# Reading a minibinder interface, one mutation at a time

The binder covers a mostly helical surface of its target, a tetratricopeptide repeat protein. Methionines, aromatic rings and small residues line this surface, interspersed with polar and charged groups.

Target sequence: MAEQQEQMAPDAMMTRIGQAVMLHHGGDREEARCRFLDLWAEIGEDGDPLHRCTLAHYMADTQDDPSDELAWDLRALSAADELGDDRVAEHHRSPAVRAFYPSLHLNLAADYVKLGRCDAARTHLRRARGAVGVLGDDRYGDGVRAAIGRLELRLDDEGPLEGTPGEGPGRFGGPGGETLGPPRRRP

Starting binder, with 63 residues in three helices: VREFLELLKEKAKNADPDAMAFAADELIFFLKAYVEDNAGSGTGSVEEIIEVLEELVEYLDQQ

This is the structural model for those sequences.
Amino acid sequence: MAEQQEQMAPDAMMTRIGQAVMLHHGGDREEARCRFLDLWAEIGEDGDPLHRCTLAHYMADTQDDPSDELAWDLRALSAADELGDDRVAEHHRSPAVRAFYPSLHLNLAADYVKLGRCDAARTHLRRARGAVGVLGDDRYGDGVRAAIGRLELRLDDEGPLEGTPGEGPGRFGGPGGETLGPPRRRP
Amino acid sequence: VREFLELLKEKAKNADPDAMAFAADELIFFLKAYVEDNAGSGTGSVEEIIEVLEELVEYLDQQ
């Protein structure tokens, strides 16, 4: 493991993350997870927060256990917050950081729903809705807005205190799938 | 990079192409924001991946 010939390419890490993401969606979940773990170790705790945010965001998609999913999604949000001054200048965050917030909060909302923590889910869903201004009028933006709307309806119907019984075993994919929803999940 | 596109086209035969296109769209969105933040400062390999992903999406939409 010593044969990287592109050490002068400063965005090589982001490229490697993107390749692993597409392998996962191409059906190679085990290989993608292995690559994500290797990259996570290589980046390290003091690594570029944007690399950490991107990788943790997509690592959550490979998890079977909702608690592990939540843990990775929280890591992604924490890394994004390191880059921004989140209390005063949220609207002054860099474009790269701002791009993540709708999906970061949407995923957290969905994770909390799966774990029966509806108050936390509502908090993150409200933040996801507040961040949609960064999204375009394209398939991705439409998919994220639709997924937010579906969770809002679910949480309004289920009442504030009781975790949902979960007649919907999970939502898969974006607008091209069977139903719109957060990133891939399993009951 | 071009061999990666052909690999992804082959993988699409055994995957949900709509889910794959959505994932590609999301990644393109994040990567374009990254390039904007780092304008002209060593983003060439990311820009190549964006091009591959955009071609993949066009391929998936034509199927």

All structures and changes in binding here are computed, not measured. Each design mutates the reference, meaning the best binder so far.

## 1. L31Y

Binder L31, in helix 2, rests against target M14. How does tyrosine here affect the modelled bound state?

Prediction: It is greatly stabilised, and this design becomes the reference. Y31 keeps the contact and hydrogen-bonds to the target backbone at M14 and G18. Combining a ring with a hydroxyl probably anchors it well enough to outweigh contacts lost elsewhere.

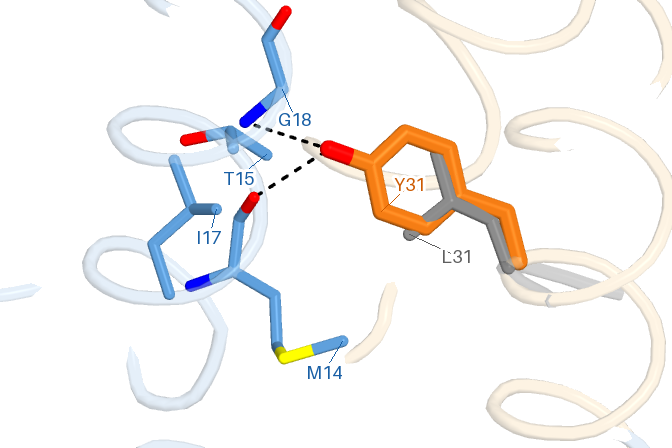
L31Y beside target M14 and G18, with the old side chain gray, the new one orange and target residues blue. These views use one predicted model apiece and draw its polar contacts as dashes; the text follows the consensus of the predictions, so the two can differ.

## 2. L8Q

Binder L8, in helix 1, touches target M22. Is the L8Q variant expected to bind more tightly or more loosely?

Prediction: More loosely, so leucine stays. Q8 still reaches M22, but a polar amide is probably a poorer partner for the greasy methionine.

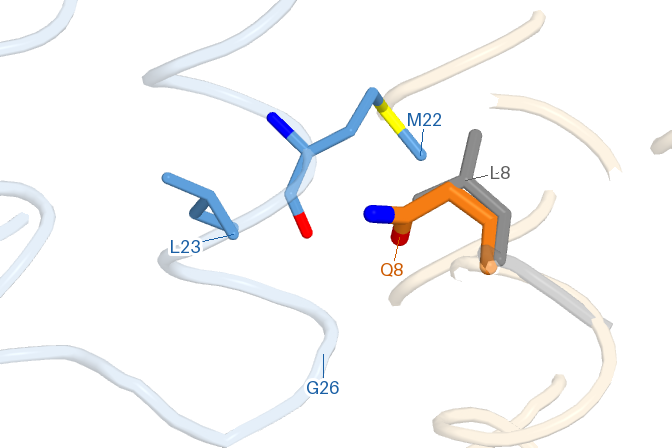
L8Q beside target M22, L23 and G26.

## 3. Y34F

Binder Y34, in helix 2, lies against target D11, M14 and L50. Is Y34F a stronger or weaker predicted binder?

Prediction: Neither, and the reference stands. Phenylalanine meets the same residues, suggesting that the hydroxyl adds little here.

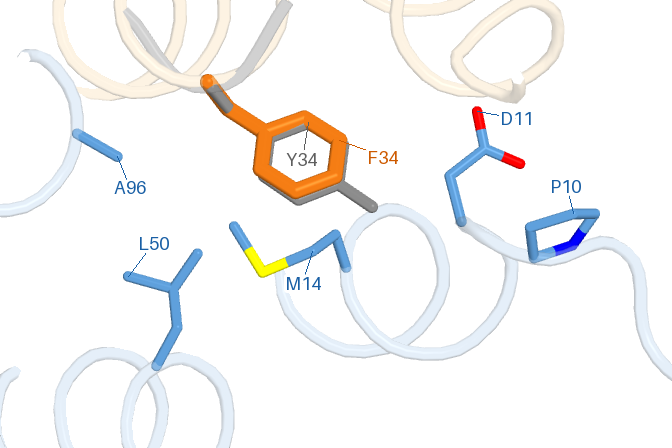
Y34F beside target D11, M14 and L50.

## 4. L56D

Binder L56, in helix 3, only grazes target M22. What does aspartate do to the computed bound state?

Prediction: It destabilises it, so L56 remains. D56 makes no lasting target contact, and binder F4, A15 and M20 lose contacts while others gain them. The charge may disturb the packing of the binder's own helices.

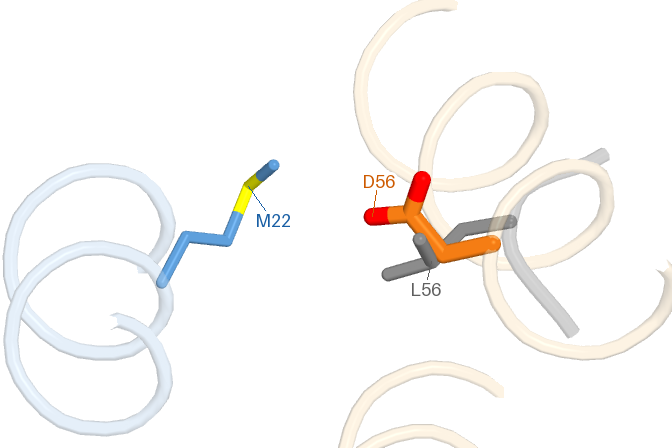
L56D near target M22.

## 5. D16E

Binder D16, in a loop, forms a salt bridge with target R185. Would you expect D16E to tighten or loosen binding?

Prediction: Neither; it binds about as well and is set aside. E16 has no steady target partner, so the bridge probably contributes little.

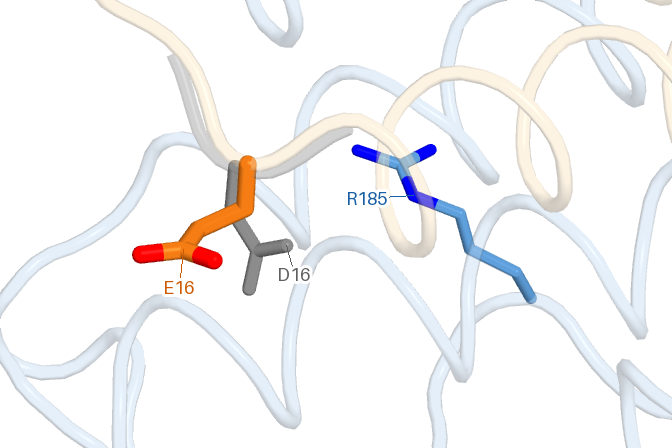
D16E near target R185.

## 6. A24R

Binder A24, in helix 2, sits against target M22. Which better describes A24R in the model: stronger or weaker?

Prediction: A far weaker binder, so alanine stays. R24 loses the M22 contact and lies near target R139. A long side chain probably cannot fit where the methyl group sits, and repulsion between the positive charges may add to the cost.

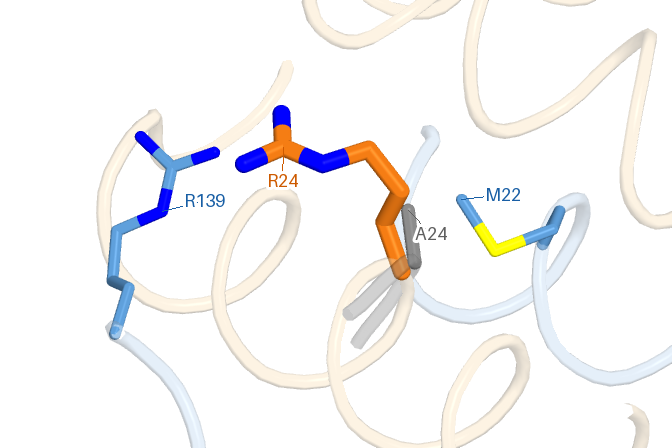
A24R with target M22 and R139.

## 7. G42Y

Binder G42, in a loop, brushes target P10 and D11. How would you characterise the computed impact of G42Y?

Prediction: The bound state is about as stable, and glycine remains. Y42 lies against target A9, P10 and D11, but these added contacts bring no evident benefit.

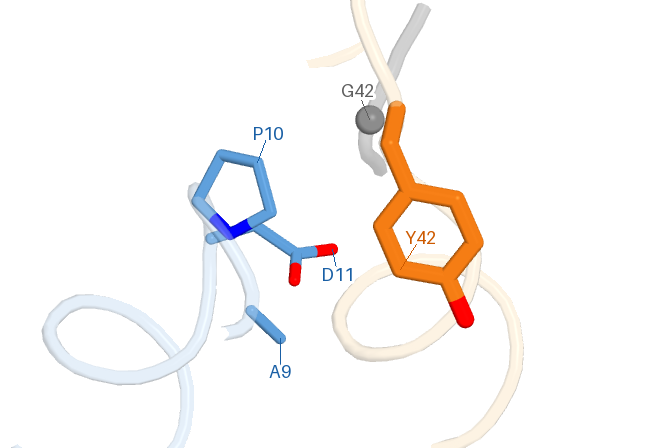
G42Y beside target A9, P10 and D11.

## 8. I49F

Binder I49, in helix 3, contacts target T15. Is I49F predicted to hold the target more tightly or more loosely?

Prediction: More tightly, and F49 joins Y31 in the reference. The ring spans target T15, G18 and Q19, plausibly filling space over the glycine. Binder F4 also gains contact with target M22 and L23, and binder Y31 with G18, although binder S45 and V46 give up some contact.

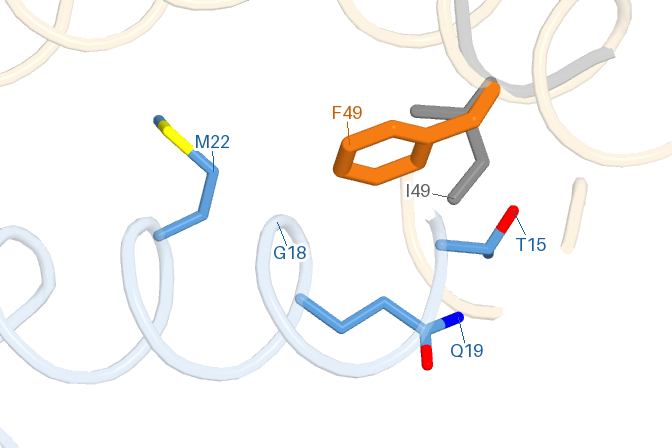
I49F beside target T15, G18 and Q19.

## 9. M20L

Binder M20, in helix 2, meets target H25 and G26. Does leucine make a stronger or weaker modelled binder?

Prediction: An equivalent one, so M20 stays. L20 touches target M22 and H25, apparently trading one nonpolar fit for another.

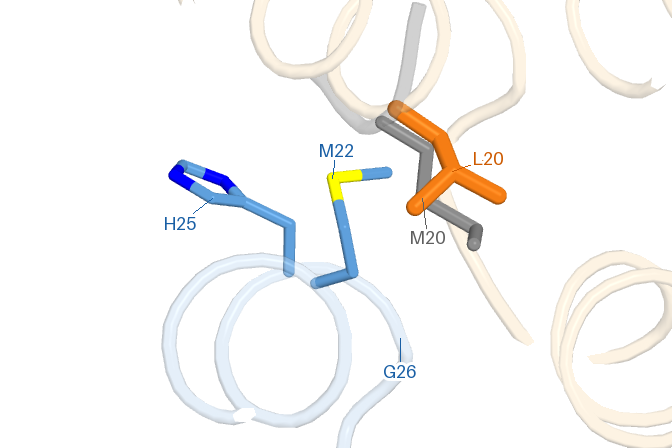
M20L beside target M22, H25 and G26.

## 10. L8R

Binder L8 still leans on target M22 from helix 1. What is the computed effect of arginine on the bound state?

Prediction: It is destabilised, and leucine is kept. R8 touches target L23 instead, while binder F4 loses its packing against L23 and binder K11 against target D28. As with glutamine, a polar replacement seems ill suited to this hydrophobic spot.

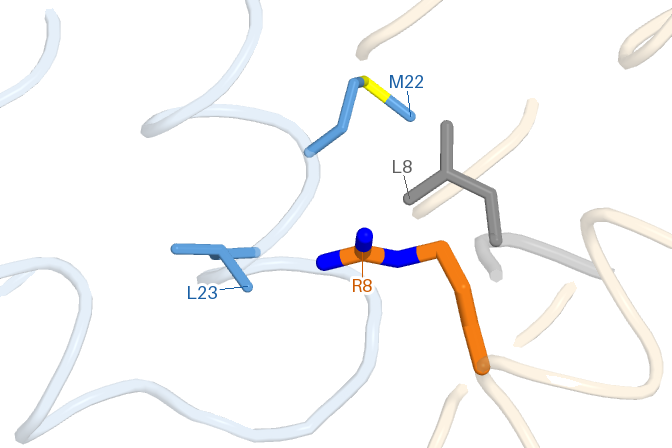
L8R beside target M22 and L23, with the old binder superimposed on the new pose.

## 11. A15G

Binder A15, in a loop, touches target G26. Should we expect tighter or looser binding from A15G?

Prediction: Neither, so the reference is unchanged. Glycine loses the contact, implying that the alanine methyl group matters little.

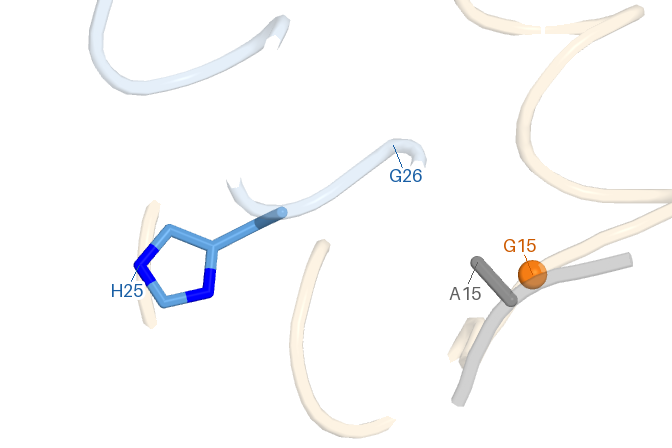
A15G near target H25 and G26.

## 12. D25N

Binder D25, in helix 2, forms a salt bridge with target R139. Is D25N predicted to be stronger or weaker?

Prediction: It binds equivalently and is not carried forward. Neutral N25 only skims target R139 and Y140, so this charge pair appears dispensable.

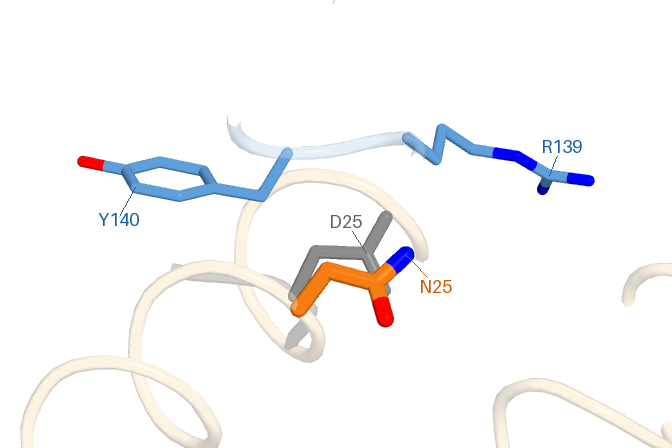
D25N beside target R139 and Y140.

## 13. D61N

Binder D61, in helix 3, also pairs its charge with target R139. How does D61N affect the modelled bound state?

Prediction: Its stability is essentially unaltered, and D61 stays. N61 hydrogen-bonds to R139, which may compensate for the lost salt bridge.

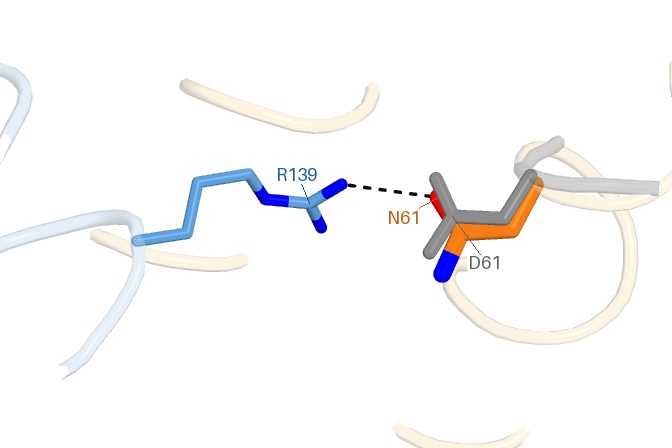
D61N beside target R139.

## 14. Y34L

Binder Y34 still covers target D11, M14 and L50 from helix 2. Does leucine tighten or loosen computed binding?

Prediction: Neither, and tyrosine remains. L34 loses D11 but keeps M14 and L50. Together with Y34F, this suggests that hydrophobic contact suffices here without a ring.

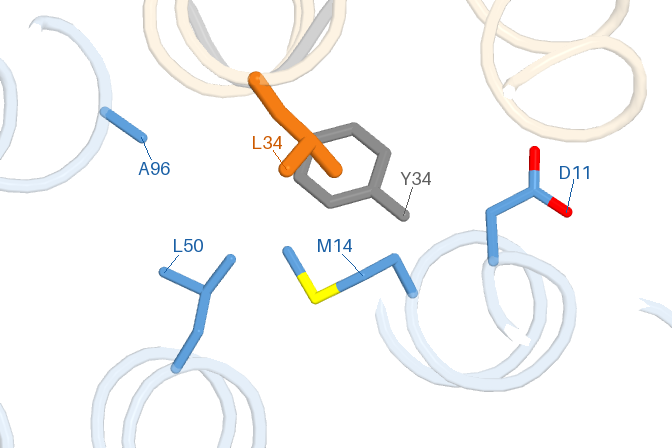
Y34L beside target D11, M14 and L50.

## 15. D37Q

Binder D37, in helix 2, hydrogen-bonds to target S94 and nestles against S94, P95 and A96. Is D37Q a stronger or weaker predicted binder?

Prediction: It is about equal, so D37 stays. Glutamine preserves those contacts and adds a hydrogen bond to the A96 backbone, perhaps offset by the cost of ordering a longer side chain.

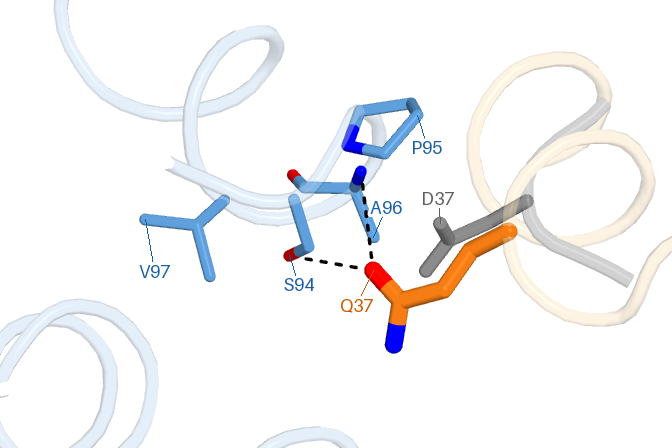
D37Q beside target S94, P95 and A96.

## 16. S45L

Binder S45, in helix 3, hydrogen-bonds to target T15 and, through its backbone, to target D11. What does S45L do to the computed bound state?

Prediction: Stability hardly changes, and serine is kept. L45 retains the backbone bond and touches target E6, A9, D11 and A12. This packing may balance the lost bond to T15.

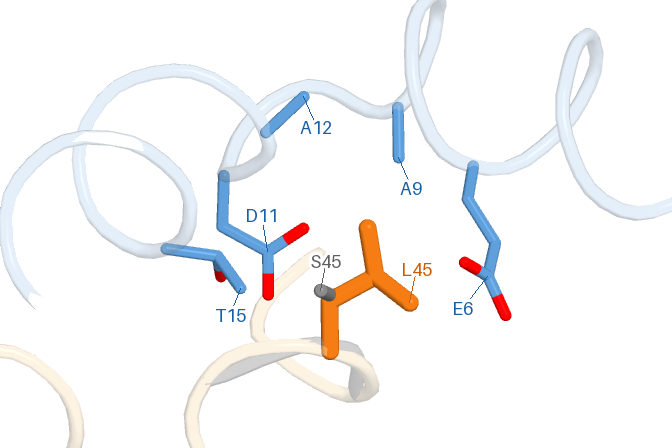
S45L with target E6, A9, D11, A12 and T15.

## 17. D25S

Binder D25, in helix 2, still bridges to target R139. Is D25S expected to bind more tightly or more loosely?

Prediction: About as well, so the reference stands. Serine touches R139, as binder A21 now does. Like D25N, this suggests that the position needs no charge.

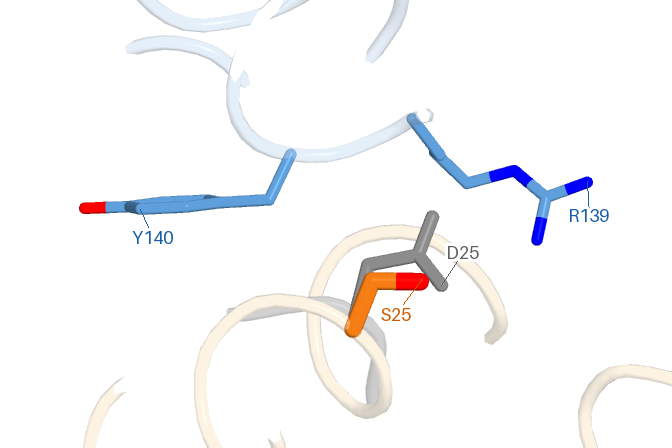
D25S beside target R139 and Y140.

## What this target wants from a binder

The best design is L31Y/I49F, predicted to bind far better than the start.

Its sequence: VREFLELLKEKAKNADPDAMAFAADELIFFYKAYVEDNAGSGTGSVEEFIEVLEELVEYLDQQ

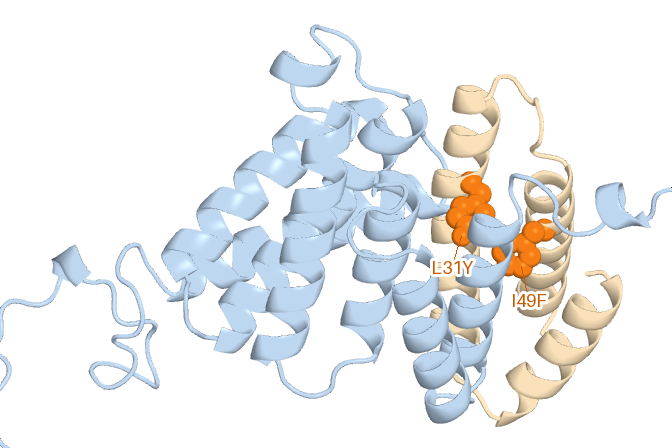
The whole complex, with the target pale blue, the binder pale orange and the L31Y/I49F side chains as orange spheres.

The predictions favor aromatic side chains against the target helix from M14 to Q19: tyrosine at binder position 31, where it can hydrogen-bond to the backbone, and phenylalanine at 49. Around target M22, they favor nonpolar binder residues, with leucine at 8 and 56 and a small alanine at 24.

Helix 2 supplies much of the remaining modelled interface. Binder E26 hydrogen-bonds to target Y58 and Y140, while binder L27, F29 and F30 cover nonpolar surface, though no mutation tests these positions. Binder positions 15, 16, 20, 25, 34, 37, 42, 45 and 61 tolerate the single changes tried, so an extra contact or salt bridge need not improve predicted binding.

The predictions argue against polar or charged residues at binder position 8, an acid at 56 and, above all, a bulky positive side chain at 24, near target R139.